User: The target is a divalent cation tolerance protein from Cryptosporidium, and the binder is a nanobody.

Target sequence: MADKVDEFDAILVYVTTSSQSEALLIAKTLVEQNLCACVNIIPEIRSIYSYDGKINDNIEVMLVIKSTQDLFPALEKNILELHSYEVPEIIATKIDFGHSKFINWIRETVKKE

Starting nanobody: QVQLVESGGGLVQTGGSLRLSCAASGRTDSINAMGWFRQAPGKEREFVSSIMLKRDRTFYANSVKGRFTISRDNAKNTVYLQMNSLKAEDTAVYYCAALTNPFGSALDPNAYEYWGQGTQVTVSS

Co-folded model of the target and the binder:
């Protein structure tokens, strides 16, 4: 019997934006709607990627979003409605270990309805 | 391999209106966003408005919200900028630009790969 994935498991979601103002708008919107408990904003990252035969080298902003697995579809939908990229980076991973009081706070804070 | 041709600039009185057009040709199916930028003498080029063609999503600089409207025709190869309630500070060369990289921002002039020649808008009292 395979281990059951708990749909309320806490997750980290990573999103990049081109500016601090875009990151702040997304972060505030998600927290205000209880779609996540917390967003950390890393104000400067350097993104190196290949597209159309060219190496791109850009300064971006990283959002680290704390939410639960069941809310990922709503997170993605709301981020896409605000984001200025055609194909934004929206990727997630499960939090395998964490301080239990903090993890419980994430689960209790996010939208349950 | 995208060419952009602006038209519709000119001289107008304060409070008047102008409509700018930007016709795209070439590999237009690769365009994800089209935008308008402007540059006044001695100033940096600034974002005015853009439209994400595949999402039909529009953006406006705070200085033009409520006065300017970006739109496109049904063929989706031409975008327009309707400029109402024009002010002296709107005087600038207006550039049309096209963005093909799906990982670039529709708000960032540095993300736009193709640029028109520019059209002068002059607002006088």
């Amino acid at each position: 019997m395979a281990d059951k994935v708990d749909e309320f498991d806490a997750i980290l979601v990573y999103v990049t934006t081109s500016s601090q103002s875009e990151a702040l708008l997304i972060a505030k919107t998600l927290v205000e709607q209880n779609l996540c408990a917390c967003v950390n904003i890393i104000p400067e990252i350097r993104s190196i990627y290949s597209y159309d035969g060219k190496i791109n080298d850009n300064i971006e902003v990283m959002l680290v979003i704390k939410s639960t697995q069941d809310l990922f579809p709503a997170l993605e939908k709301n981020i896409l409605e605000l984001h200025s990229y055609e194909v934004p980076e929206i990727i997630a991973t499960k939090i395998d270990f964490g301080h239990s009081k903090f993890i419980n706070w994430i689960r209790e804070t996010v939208k349950k309805e | 391999q995208v060419q952009l041709v602006e038209s519709g600039g000119g001289l107008v009185q304060t409070g008047g209106s102008l409509r700018l057009s930007c016709a795209a040709s070439g590999r237009t199916d690769s365009i994800n966003a089209m935008g308008w930028f402007r540059q006044a003498p001695g100033k940096e080029r600034e974002f005015v408005s853009s439209i994400m063609l595949k999402r039909d999503r529009t953006f406006y600089a705070n200085s033009v919200k409520g006065r300017f409207t970006i739109s496109r025709d049904n063929a989706k190869n031409t975008v327009y900028l309707q400029m109402n309630s024009l002010k002296a500070e709107d005087t600038a060369v207006y550039y049309c630009a096209a963005l093909t990289n799906p990982f670039g921002s529709a708000l960032d002039p540095n993300a736009y790969e193709y640029w028109g020649q520019g059209t002068q808008v002059t607002v006088s009292s």

Where do they meet?

Model: The site centres on the target's His83 to Val87 loop, the preceding helix, and strand residues Tyr49 and Tyr51. Numbering is sequential along each chain. All structures and binding outcomes here are computed, not measured.

User: Is the R55Y/G104F mutant a poorer binder than the starting nanobody?

Model: Yes, it is predicted to be poorer. Arg55 hydrogen-bonds to the backbone of target Leu80, Tyr85 and Glu86, whereas tyrosine finds no stable contact. That loss probably outweighs Phe104's new packing against target Asn58.

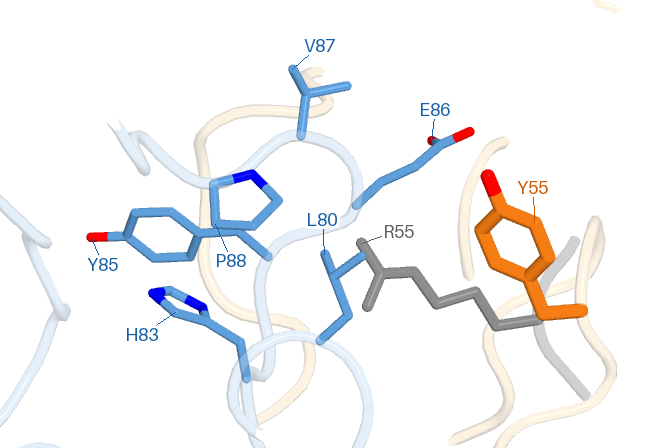
R55Y near target Leu80, Tyr85 and Glu86, with the old side chain gray, the new one orange and target residues blue. Throughout, dashed lines are the polar contacts of just the one model drawn; the text follows the consensus of the predictions, so the two can differ.

User: Would you expect F59L/P102S/F103M to help the starting nanobody engage the target?

Model: No, it is expected to hinder engagement. Ser102 keeps proline's contacts and adds hydrogen bonds to target Tyr51. However, Met103 loses target Tyr51 and Val87, and Leu59 only grazes target Ser84, suggesting that the lost aromatic packing matters more.

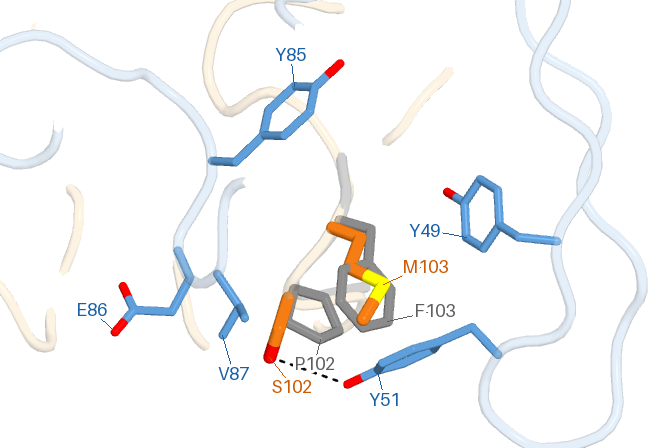
P102S and F103M with target Tyr49, Tyr51 and Val87.

User: Evaluate the effect of R55K/G104R on affinity.

Model: Predicted affinity increases, making this the best design so far and the base for further mutations. Lys55 retains bonds to the backbone of target Tyr85 and Glu86, while binder Arg57 takes over the bond to target Leu80. Arg104 reaches target Asn58, which glycine does not. Either mutation could be responsible.

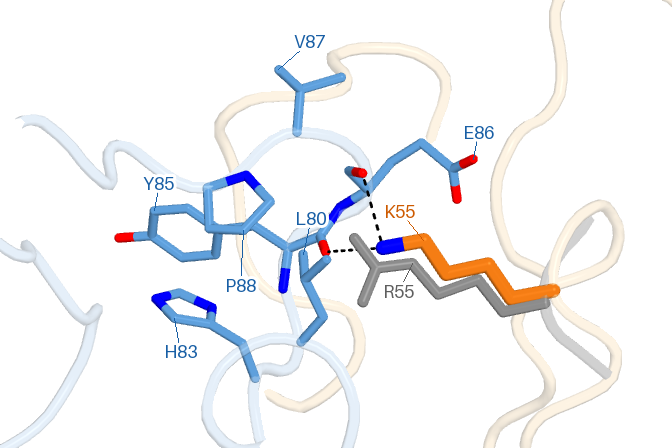
R55K beside target Leu80, Tyr85 and Glu86.

User: Is N32K/M52H/S105Y a poorer binder than the best design so far?

Model: Yes, far poorer in the prediction. The mutant cannot be placed reliably, so its contacts are unknown. The binder's small Ser105 hydrogen-bonds to target Ser18 and Ser84, and tyrosine may not fit there, though the other mutations also alter residues touching the target loop.

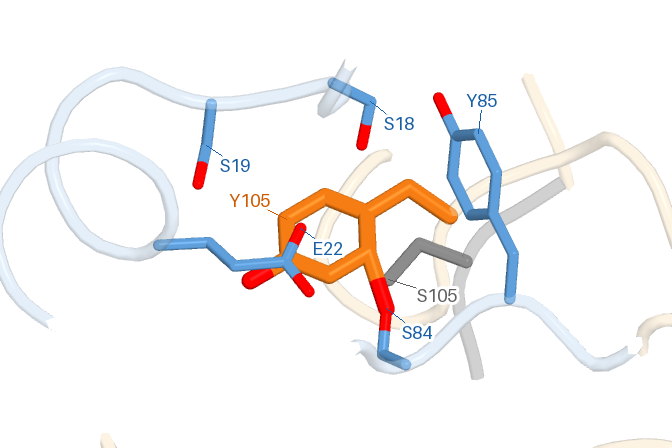
S105Y near target Ser18, Ser84 and Tyr85.

User: Would you expect K55R/R57V to help?

Model: No, modelled engagement seems unaffected, so neither mutation is kept. Val57 gives up arginine's bonds to the backbone of target Leu80, Glu81 and His83. Arg55 picks up Leu80 and His83 while releasing Glu86, so the changes may offset each other.

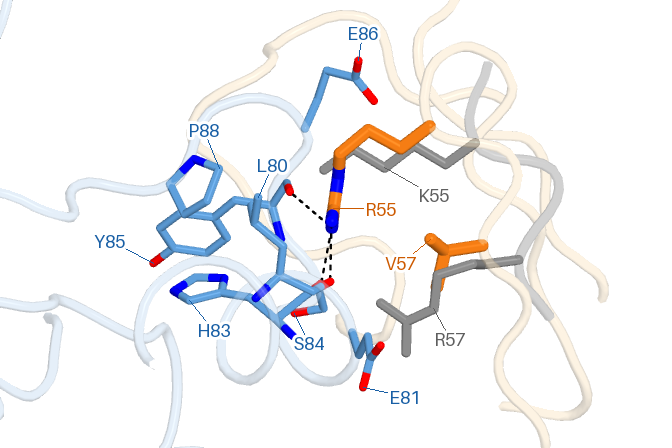
K55R and R57V with target Leu80, Glu81, His83 and Glu86.

User: Evaluate the effect of F103I/L107N.

Model: Computed affinity decreases. Ile103 still touches target Tyr49 and Val87 but misses Tyr51, and polar Asn107 loses most of leucine's contact with target Ser84. Binder Asn101 also loses its bond to target Tyr49.

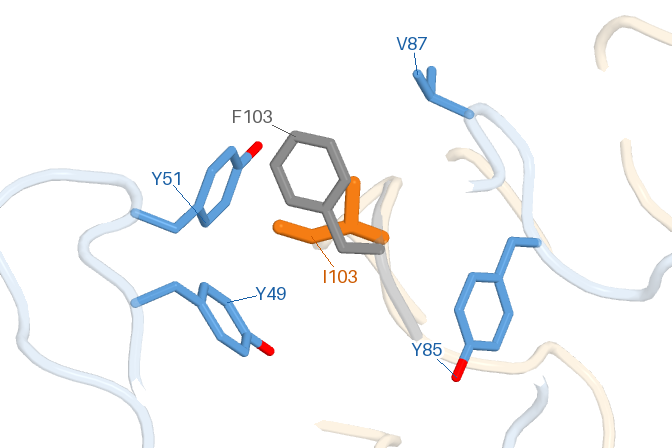
F103I among target Tyr49, Tyr51 and Val87.

User: Is the N32S/M52L mutant a poorer binder?

Model: No, it is predicted to be better, and both mutations carry forward. The gains converge on target Glu86: Ser32 hydrogen-bonds to it, Leu52 rests against it, and binder Lys54 forms a salt bridge. Together these plausibly outweigh Lys55's lost bond to target Tyr85.

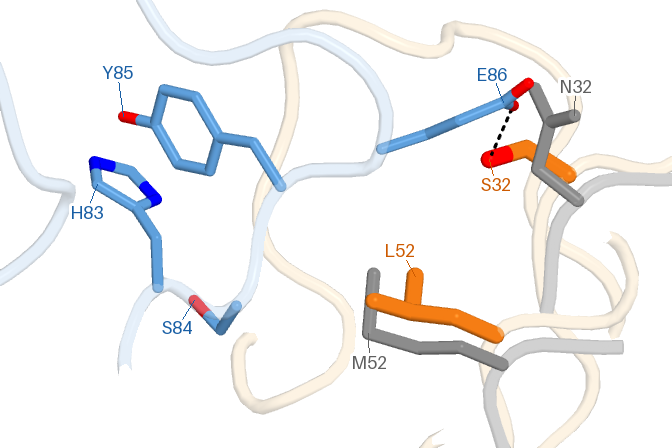
M52L and N32S near target Ser84, Tyr85 and Glu86.

User: Would you expect S105N/A106K/L107W to help engagement?

Model: No, it is predicted to hinder it severely. No trustworthy arrangement of the complex emerges. All three original residues contact target Ser84, Ala106 through a backbone hydrogen bond, so enlarging them together may crowd a close fit.

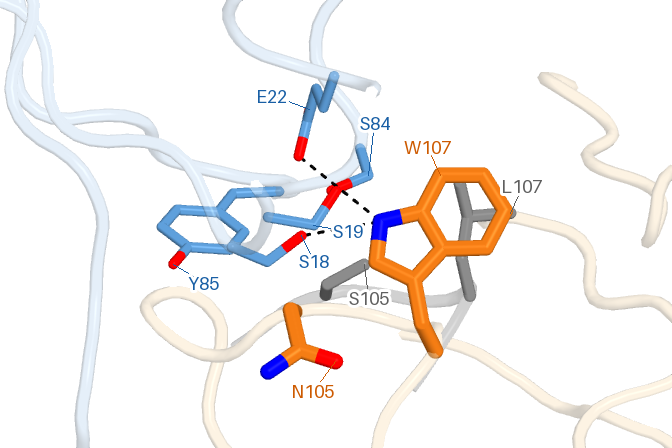
S105N and L107W with target Ser18, Glu22 and Ser84.

User: How does F59V/R104F affect affinity?

Model: Predicted affinity falls sharply. The short Val59 no longer reaches target Ser84, and binder Asn101 loses its bond to target Asn56. Phe104 lies against target Asn58 just as arginine does, so the contacts only partly explain so large a drop.

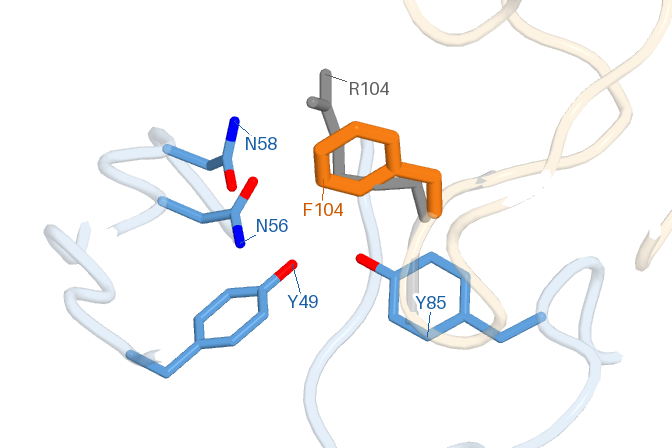
R104F beside target Tyr49, Asn56 and Asn58.

User: Is N101R/L107F a poorer binder than the best design so far?

Model: Yes, it is modelled as much poorer. Asn101 hydrogen-bonds to target Tyr49 and Asn56 and leans on Tyr51. Arginine keeps only the Asn56 bond and brings its positive charge near the target's own Lys54, probably causing repulsion. Phe107 preserves the contact with target Ser84.

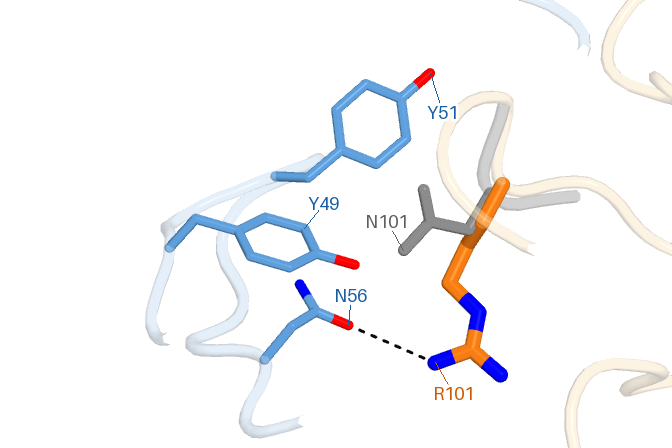
N101R near target Tyr49, Tyr51 and Asn56.

User: Would you expect L52F/L53V/R57N to help?

Model: Yes, it is expected to help, and it becomes the best design so far. Phe52 spans target Ser84 as well as Tyr85 and Glu86, and Asn57 bonds to the backbone of target Leu80 instead of Glu81. Position 53 has no lasting contact either way. The broader ring may help offset binder Lys54's lost salt bridge, but no mutation is isolated.

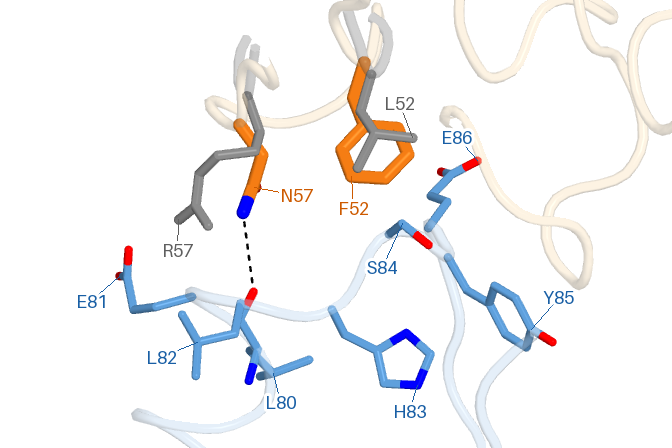
L52F and R57N along target Leu80 to Glu86.

User: Evaluate the effect of F52G/K54R/K55R.

Model: Modelled affinity decreases. Arg54 makes a salt bridge with target Glu86 and Arg55 bonds to the loop's backbone, but glycine removes all of Phe52's packing, and binder Asn57 releases target Leu80. The added polar contacts apparently cannot compensate.

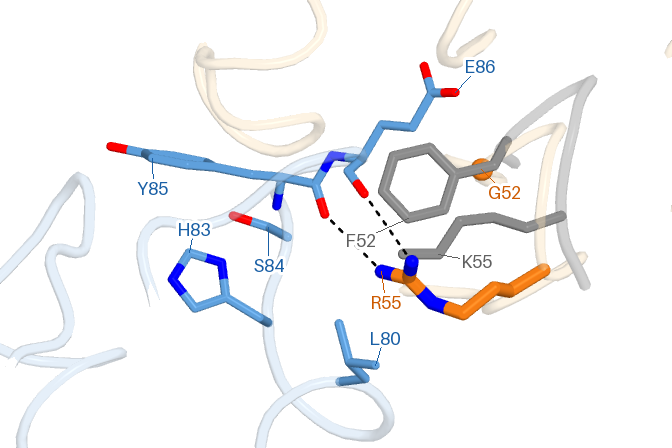
K55R and F52G with target Leu80, Ser84, Tyr85 and Glu86.

User: Is the K55N/S105Y mutant a poorer binder?

Model: Yes, predicted binding is far weaker. Its position on the target is too uncertain to read contacts from. Asn55 may be too short to keep lysine's bond to target Glu86, and the recurrence of S105Y again suggests crowding.

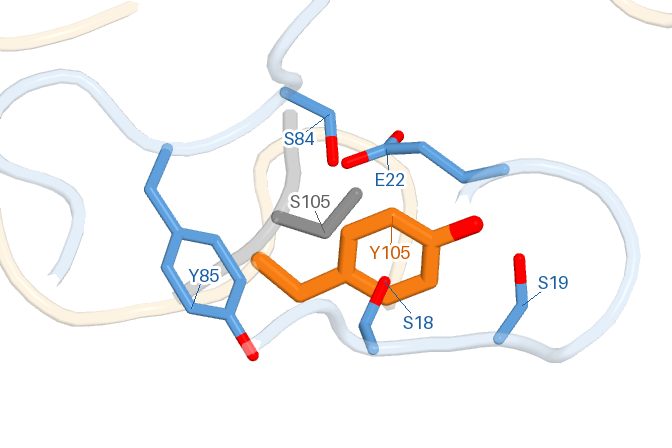
S105Y beside target Ser18, Glu22 and Ser84.

User: Would you expect F103L/S105R to help engagement?

Model: No, the prediction is much worse. Arg105 lies against target Ser18 and Tyr85 without serine's hydrogen bonds. Leu103 misses target Tyr51, and binder Leu107 comes away from target Ser84, so CDR3 loses both polar and packing contacts.

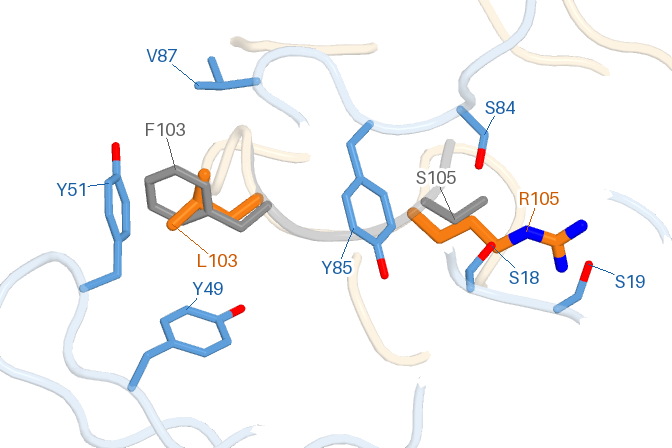
S105R and F103L with target Ser18, Tyr49, Tyr51 and Tyr85.

User: Evaluate the effect of S32A/F59L/F103Q.

Model: Computed affinity drops steeply. Ala32 lacks the hydroxyl that bonds to target Glu86, and Leu59 keeps target Ser84 but loses His83. Gln103 retains only target Tyr49, probably because a polar amide suits this hydrophobic patch poorly.

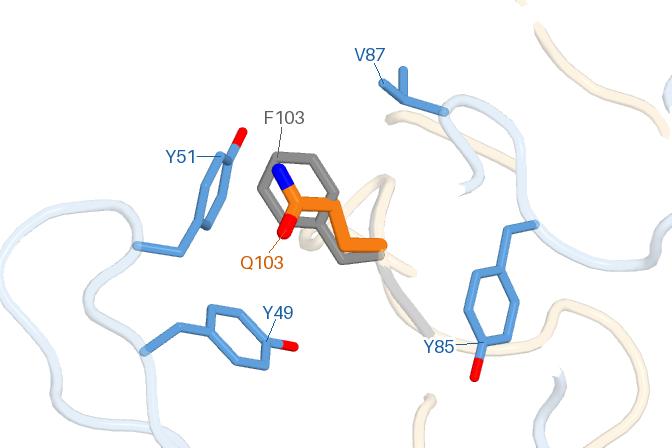
F103Q among target Tyr49, Tyr51 and Val87.

User: Is P102W/R104L a poorer binder than the best design so far?

Model: Yes, it is predicted to be poorer. Trp102 keeps the backbone pairing and adds a bond to target Tyr51, but loses proline's packing on target Glu86. Leu104 merely brushes target Asn58, and binder Asn101 loses its bond to target Tyr49.

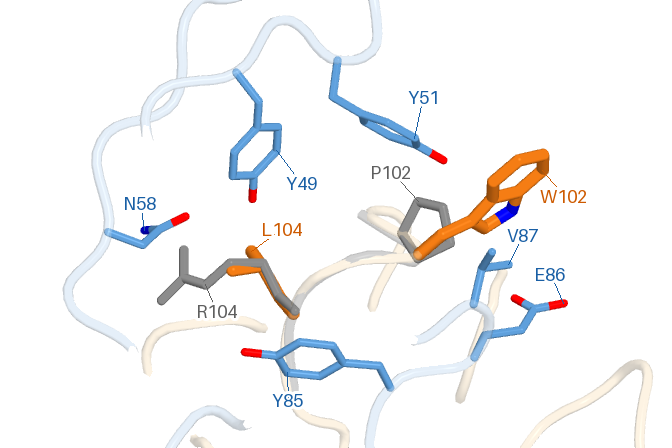
P102W and R104L near target Tyr51, Asn58 and Glu86.

User: Which design is best overall?

Model: It carries N32S/M52F/L53V/R55K/R57N/G104R relative to the start. It is predicted to bind far better, with a confidently modelled interface.

Final sequence: QVQLVESGGGLVQTGGSLRLSCAASGRTDSISAMGWFRQAPGKEREFVSSIFVKKDNTFYANSVKGRFTISRDNAKNTVYLQMNSLKAEDTAVYYCAALTNPFRSALDPNAYEYWGQGTQVTVSS

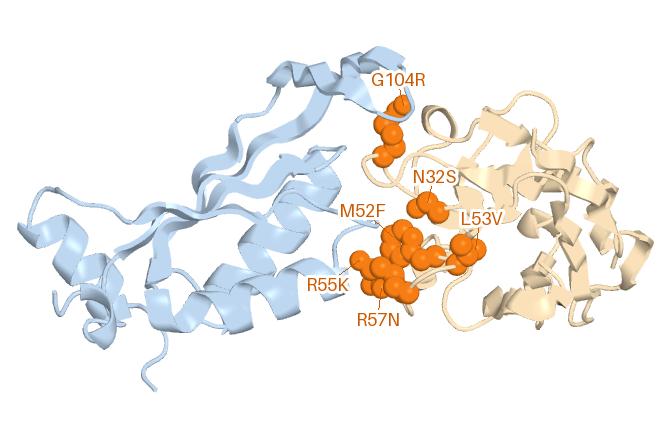
The whole final complex, with the target pale blue, the binder pale orange and side chains differing from the start as orange spheres.

User: What does this target want from a binder?

Model: Because the mutations come in groups, individual preferences are inferred. Along the target loop, the predictions favor aromatic packing from binder Phe52 and Phe59, with Ser32, Lys54 and Lys55 around target Glu86. Hydrogen-bond donors at binder positions 55 and 57 suit the target's exposed backbone.

In CDR3, they favor neutral Asn101, compact Pro102, a Phe103 ring spanning target Tyr49, Tyr51 and Val87, and long Arg104 reaching target Asn58. Binder Ser105, Ala106 and Leu107 fit closely around target Ser84.

They disfavor bulk at binder position 105, positive charge at 101, and removing the rings at 52, 59 or 103, even when polar contacts appear elsewhere.